Reshaping a minibinder against a DjlA N-terminal domain protein

A histidine, set on a helix among leucines and alanines, marks the site studied here on a co-chaperone DjlA N-terminal domain-containing protein from Phyllobacteriaceae. Its partner was a 94-residue helical minibinder. All structures and outcomes were computed, and none was measured in the lab.

Target sequence: MVGRTSFGFLGRFGRSADLRAFDEGLRRCDVHPAQVPEGAKLAAVRLVQQFSPDATALPDAAYREAASLLAFCIQGEARLGEILGPEEAALLSHRLQAATDSEGRLDAALVLLALHAGLVSPDVRAEFSLRIVQE

Starting binder: RRMDLSKSHLRSLVEEIVEFLREHGFDDAAEELEADFDREVFDSDGDPKELARAFKELIRSVKPKVEERLEDEGDRETFEELTLAAIAYAAAFA

The predicted pose of the binder on its target:
Amino acid sequence: MVGRTSFGFLGRFGRSADLRAFDEGLRRCDVHPAQVPEGAKLAAVRLVQQFSPDATALPDAAYREAASLLAFCIQGEARLGEILGPEEAALLSHRLQAATDSEGRLDAALVLLALHAGLVSPDVRAEFSLRIVQE
Amino acid sequence: RRMDLSKSHLRSLVEEIVEFLREHGFDDAAEELEADFDREVFDSDGDPKELARAFKELIRSVKPKVEERLEDEGDRETFEELTLAAIAYAAAFA
Repeated sequence: MVGRTSFGFLGRFGRSADLRAFDEGLRRCDVHPAQVPEGAKLAAVRLVQQFSPDATALPDAAYREAASLLAFCIQGEARLGEILGPEEAALLSHRLQAATDSEGRLDAALVLLALHAGLVSPDVRAEFSLRIVQE
Repeated sequence: RRMDLSKSHLRSLVEEIVEFLREHGFDDAAEELEADFDREVFDSDGDPKELARAFKELIRSVKPKVEERLEDEGDRETFEELTLAAIAYAAAFA
């Protein structure tokens, strides 16, 4: 069972489609998927599934929304404002702030994933006071 | 949707790491992780924040025993996926 530890319950079929949806979300935010470590993207996909009541029927939008938050961590509000418009970038900024206030457990986990994977830009770390709490 | 920390979810995450370790010849590390998880997390009476912190520290203690000895890049990526997902999940409740 080569892929069983990577998917949990679905096997490999759903994983490649889910990763594709996540990668499309990154591309929409001008983040090239090849520039994000594969392990981090797969961990993000797993977290979306882990926080969902029915992982077998997750819509592509769930993965794209997770990817948008990760992309915000990478790019910052100013850059996403240029790509998506200032209103969309401000909504993502508010969403990240809510995640740091322990609202929306999936989003908190995604931000912490980005921190531990080294994906959060220095400007975002400073603006949101994000710190890696090493043991 | 708000979720509470679940010991069964933590066990599921640990079991995936344990199986990976056994599959790649790290039987001693796998046995130690299982025993430490049961003692320090699953059977512990700590509150959710304490359990999340103990779990995160446990996963972090495994990485140096294994990470540098995985020569295949795909295996390293899988190990990173499993440990990152586990740490991030638990850290969201700490």

The binder's fourth helix lay across the target's His116, Leu112, Leu113 and Phe51, and reached the charged Arg15 and Arg46. At each step, a script made substitutions in the parent, the best design so far. Substituted residues always belong to the binder, and the residues they touch to the target.

The first step was E57A + E81I. Glu57 sat near the like-charged Glu135, while Glu81 formed salt bridges with Arg15 and Arg46. The pair was predicted to weaken binding greatly, and no reliable pose emerged. Isoleucine cannot pair with arginines, which probably outweighed any relief of repulsion, though the substitutions were not separated.

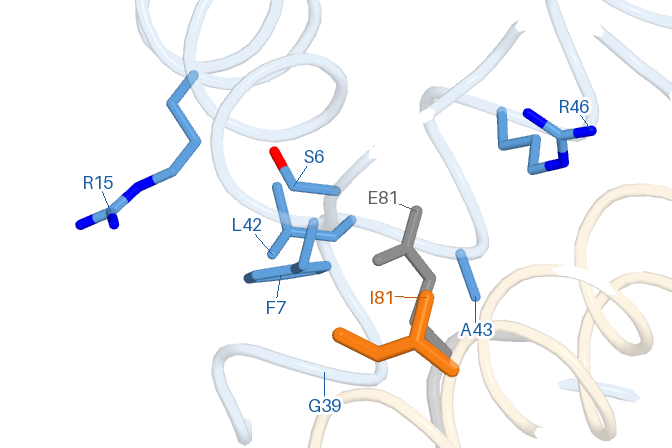
E81I beside target Arg15 and Arg46, with the old side chain gray, the new one orange and target residues blue. Throughout, dashed lines are the polar contacts of just the one model drawn; the text counts only contacts that most of the models share.

R60I + E81L replaced Arg60, which hydrogen-bonded to His116 from the third helix, and the same bridging glutamate. It seemed unfavorable to modelled binding. The pose shifted, Ile60 found no steady partner, and Leu81 packed only on Gly39. Either lost polar anchor could have been responsible.

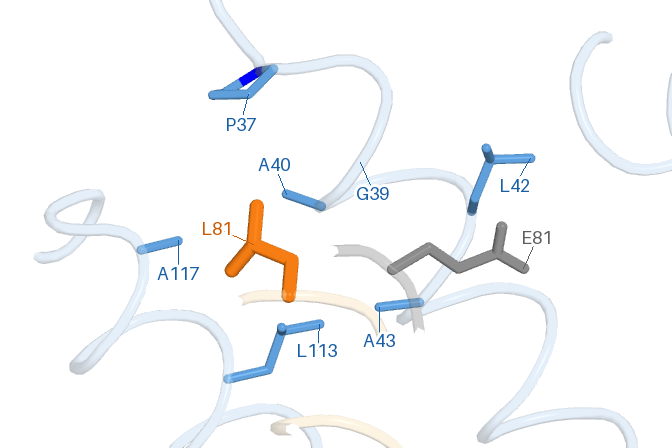
E81L near target Gly39, Leu42 and Ala43.

In E19Q + L84R, Glu19 had only grazed Arg4, whereas Leu84 had packed on Ala40, Leu113 and His116. The computed complex appeared far less stable than the parent's and had no dependable arrangement. A charge in that largely nonpolar patch was the likelier cause.

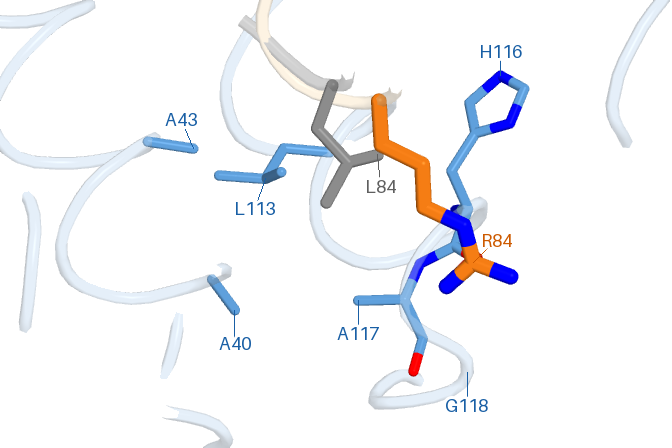
L84R with target Ala40, Leu113 and His116.

Next came E16Q, at a first-helix glutamate that formed a salt bridge with Arg46. The prediction was reduced binding. Gln16 still hydrogen-bonded to the arginine, but the pose moved and binder Ala91 left Leu112. A neutral amide apparently could not stand in for the charge.

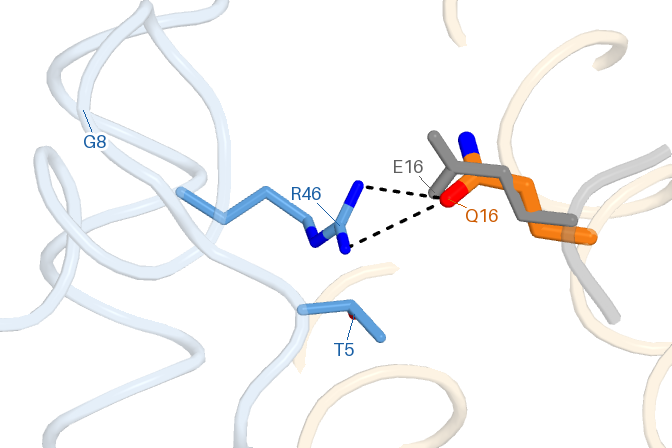
E16Q next to target Arg46.

R69E + F93L changed Arg69, which had no steady target contact, and Phe93, which rested on Phe51. The variant behaved as a badly compromised binder in the model, without a trustworthy pose. Lost aromatic packing may explain this, although the charge reversal could have contributed.

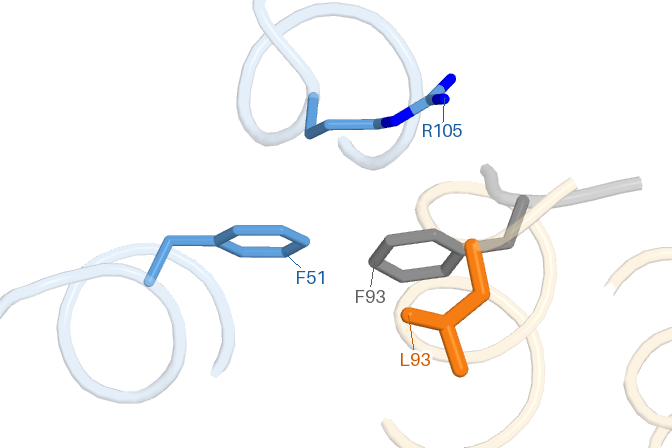
F93L, laid onto the parent's pose, near target Phe51 and Arg105.

A92F enlarged an alanine that packed on Ala109 and made a backbone hydrogen bond to Arg105. It sharply weakened predicted binding, leaving the placement uncertain. Where the backbone approaches so closely, a ring probably has no room.

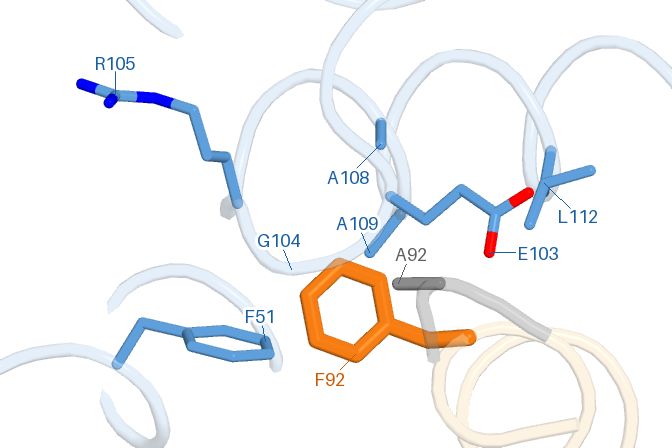
A92F among target Arg105, Ala108 and Ala109.

Y89V replaced the other aromatic residue lying against Phe51. It seemed highly unfavorable to computed binding, and no convincing complex formed. Short, branched valine presumably could not cover the target's ring, and it also suits helices less well.

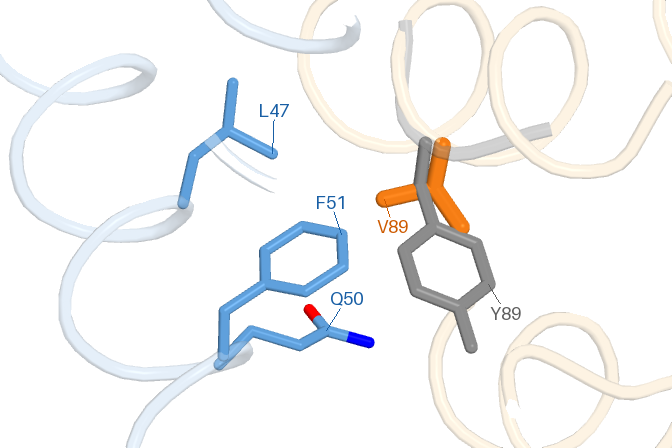
Y89V facing target Leu47, Gln50 and Phe51.

L84E returned to the leucine on Ala40, Leu113 and His116. The modelled complex appeared much less stable, with no settled pose. Together with the arginine variant, this suggested that the patch resists burying either charge.

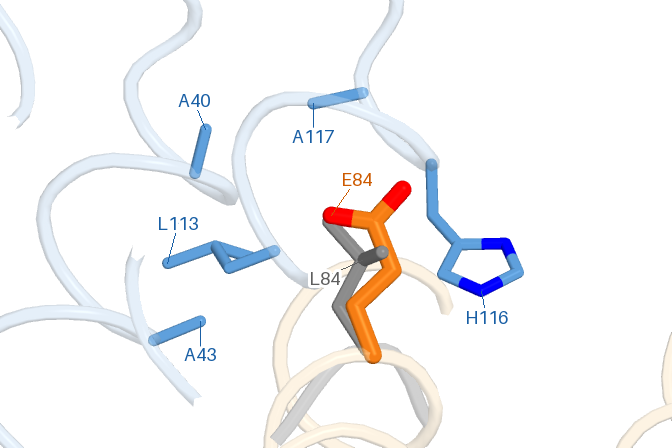
L84E, laid onto the parent's pose, with target Ala40, Leu113 and His116.

A88Q altered an alanine packed against Leu113. The prediction was greatly reduced binding, and the binder could not be placed reliably. Glutamine was probably too long and polar for this close, hydrophobic contact.

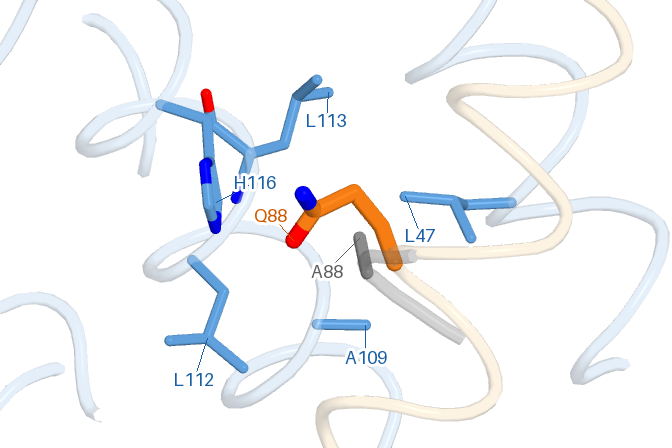
A88Q near target Leu47, Leu112 and Leu113.

T78E + A91L changed Thr78, which brushed Ser6, and Ala91, which touched Leu112. The variant behaved as a much improved binder in the prediction and became the parent. Glu78 formed a salt bridge with target Arg4, as did binder Glu23, and Leu91 reached both Leu112 and His116. Charge pairing and fuller packing could each have helped.

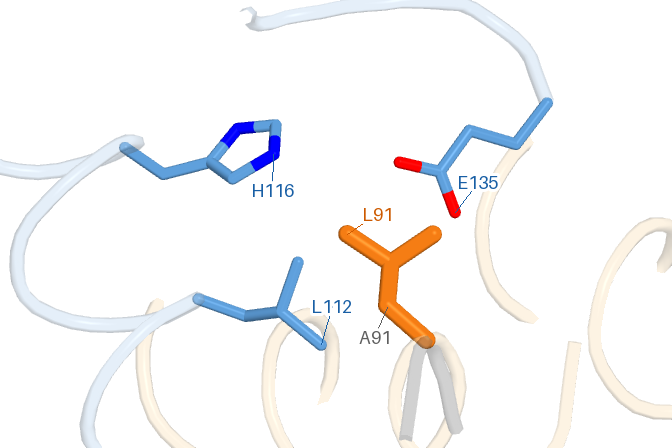
A91L beside target Leu112 and His116.

A85M + L91Q replaced that new leucine along with Ala85, which packed on Ala43 and Arg46. The pair was predicted to weaken binding severely and gave no credible pose. Methionine may have crowded a tight spot, glutamine may have spoiled a nonpolar contact, or both.

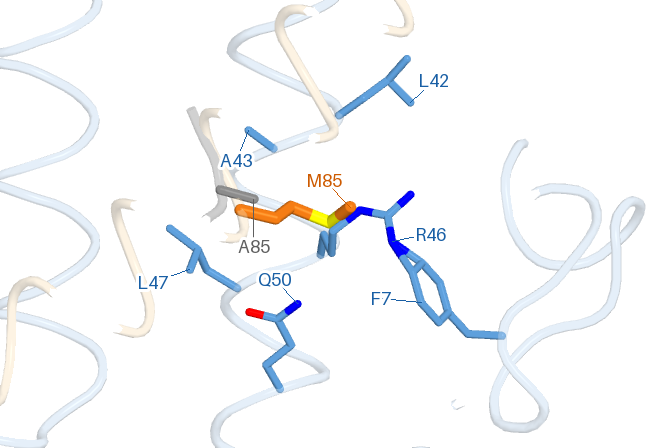
A85M, laid onto the parent's pose, near target Ala43, Arg46 and Leu47.

K56F changed a third-helix lysine that only skimmed Val133 and Gln134. It seemed favorable to predicted binding and was carried forward. Phe56 packed on His116, and binder Arg2 gained a hydrogen bond to the backbone of target Glu103, though the bridge from binder Glu23 disappeared. The ring probably supplied packing that the flexible lysine had not.

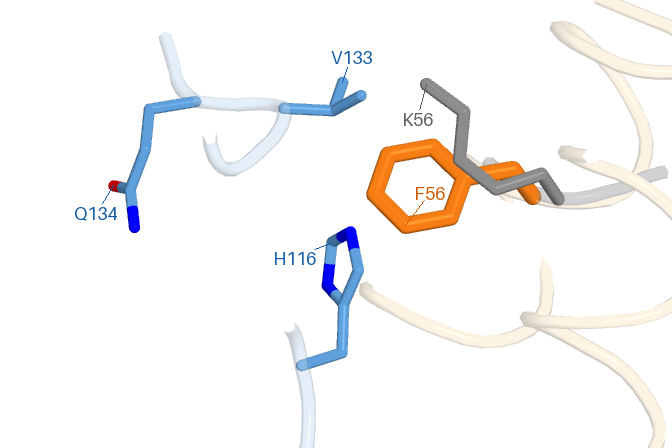
K56F with target His116, Val133 and Gln134.

E81D shortened the glutamate bridging Arg15 and Arg46 by one carbon. The computed complex appeared far less stable and lacked a well-defined pose. Since the charge was preserved, reach evidently mattered too, consistent with the earlier nonpolar replacements that could bridge neither arginine.

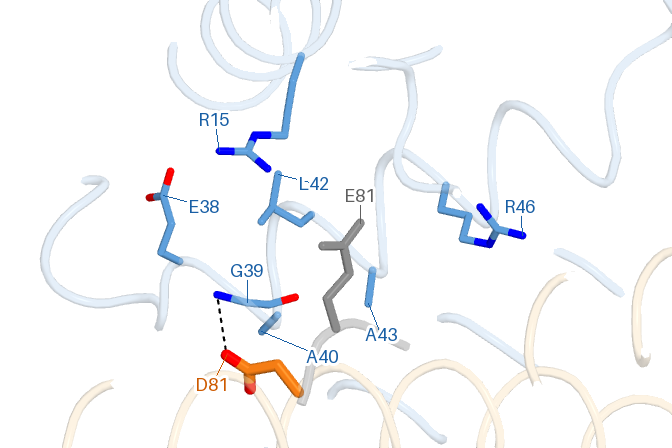
E81D near target Arg15, Gly39 and Arg46.

L84Y put a ring where leucine touched Ala40, Leu113, His116 and now Ala117. The prediction was essentially unchanged binding, so the parent stayed. Tyr84 kept those contacts except His116, while binder Arg2 lost its hydrogen bond. The patch seemed to accept bulk if it was uncharged and mostly hydrophobic.

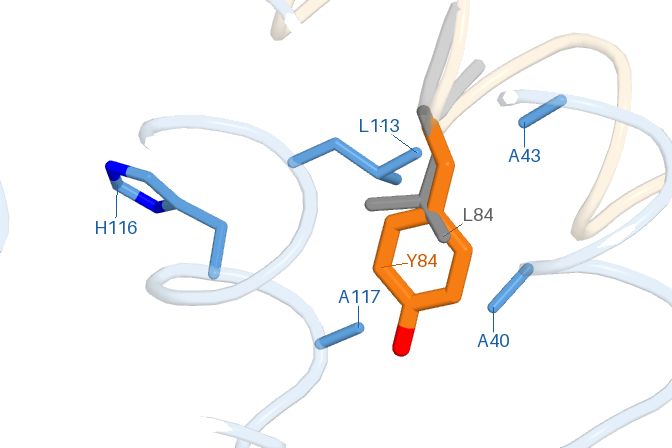
L84Y against target Ala40, Leu113 and Ala117.

A92E altered the alanine on Ala109, whose backbone now hydrogen-bonded to that of Gly104. The variant behaved as a severely compromised binder in the model, which found no firm placement. As with phenylalanine, size was the probable obstacle, here perhaps compounded by charge.

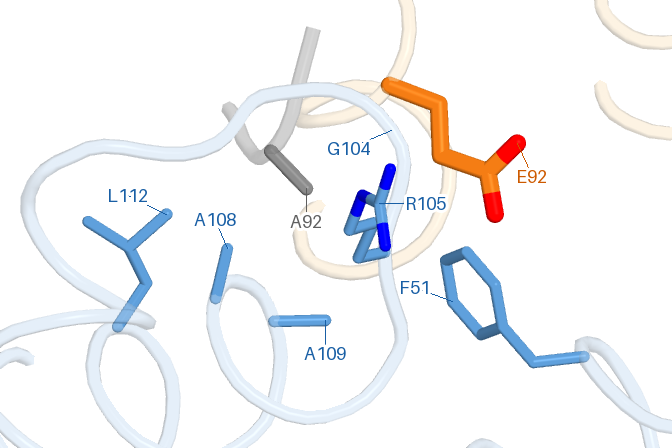
A92E, laid onto the parent's pose, near target Gly104, Ala108 and Ala109.

M3T + A94L changed loop residues at both ends of the binder. Met3 packed on Phe51 and shared a backbone hydrogen bond with Gly104, while Ala94 scarcely met Glu103. The pair weakened predicted binding. Neither new residue held a steady contact, and binder Arg2 let go of target Glu103 and Arg105, suggesting that the N-terminal loop had loosened.

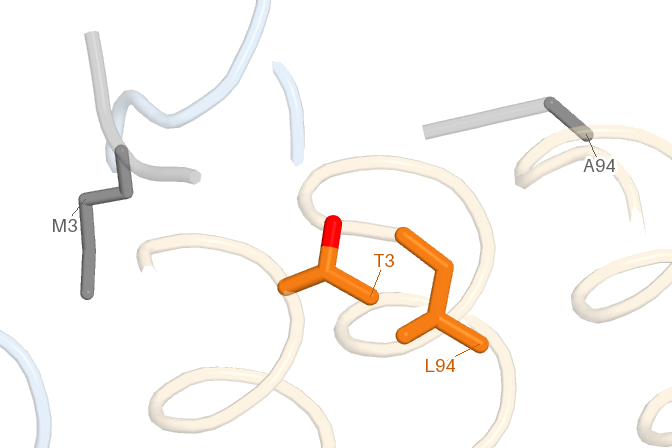
M3T + A94L, with the old binder laid onto the new pose and no target residue close enough to draw.

M3R + I87N replaced the same methionine and Ile87, which packed on His116. It seemed strongly unfavorable to modelled binding. Arg3 merely brushed Phe51 and its surroundings, and Asn87 had no lasting partner. Both traded hydrophobic packing for polar groups, so the loss could not be assigned to one.

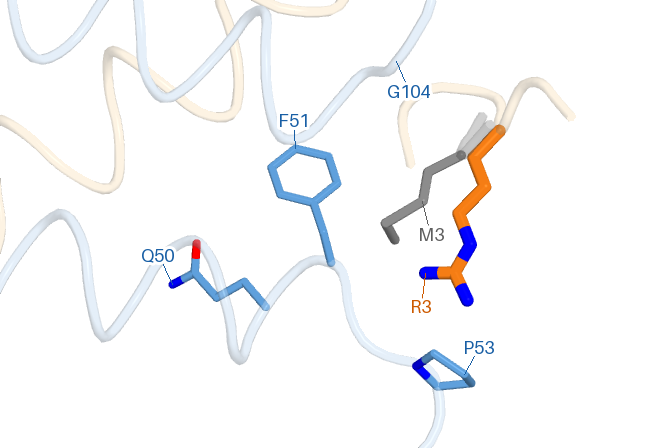
M3R near target Gln50, Phe51 and Pro53.

H9L + E77A changed His9, which packed on Gln50, and Glu77, which lay against Glu38. The predicted complex appeared more stable, and this variant became the parent. Leu9 kept the Gln50 contact, Ala77 barely reached Glu38, and binder Met3 gained target Pro53. Separating two acids may have eased repulsion, but the leucine could also have helped.

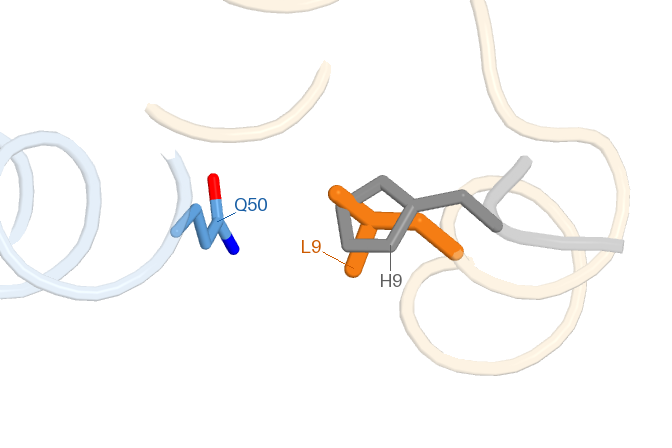
H9L against target Gln50.

L91T shortened the leucine that now spanned Leu112, His116 and Val133. The prediction was much reduced binding. Thr91 only grazed the first two, and other contacts lapsed, including the salt bridge from binder Lys49 to target Glu103. Considering alanine and glutamine as well, this position appeared to favor a sizeable nonpolar side chain.

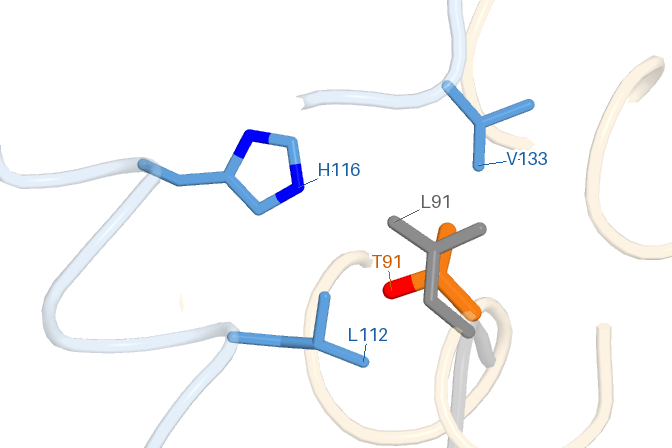
L91T near target Leu112, His116 and Val133.

The best design overall carried H9L + K56F + E77A + T78E + A91L and was predicted, with a confident interface, to bind far better than the start. In that model, Phe56 packed on Val133, and Glu78 no longer held a steady bridge to Arg4.

Final binder: RRMDLSKSLLRSLVEEIVEFLREHGFDDAAEELEADFDREVFDSDGDPKELARAFFELIRSVKPKVEERLEDEGDRAEFEELTLAAIAYALAFA

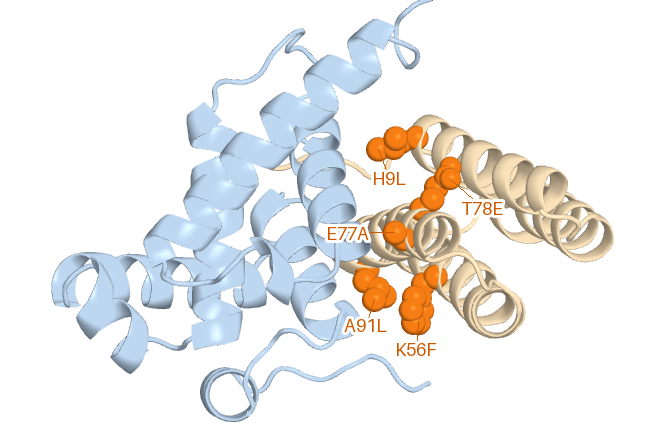
The final complex, with the target pale blue, the binder pale orange and side chains that differ from the start as orange spheres.

Against this target, the predictions favored a hydrophobic fourth helix with acidic anchors alongside. The target's Leu112, Leu113, His116 and Val133 were best served by binder Leu84 (or tyrosine), Ile87, Leu91 and Phe56. Target Phe51 favored the aromatic Tyr89 and probably Phe93 and Met3. The target's Arg15 and Arg46 called for a full-length glutamate at binder position 81, with another at 16 for Arg46. Alanine was favored at binder positions 88 and 92, and probably 85, where the surfaces met closely. The predictions argued against bulk at those tight spots, charged or small polar side chains on the hydrophobic patch, shortened or neutralized anchors and, more tentatively, an acid facing target Glu38.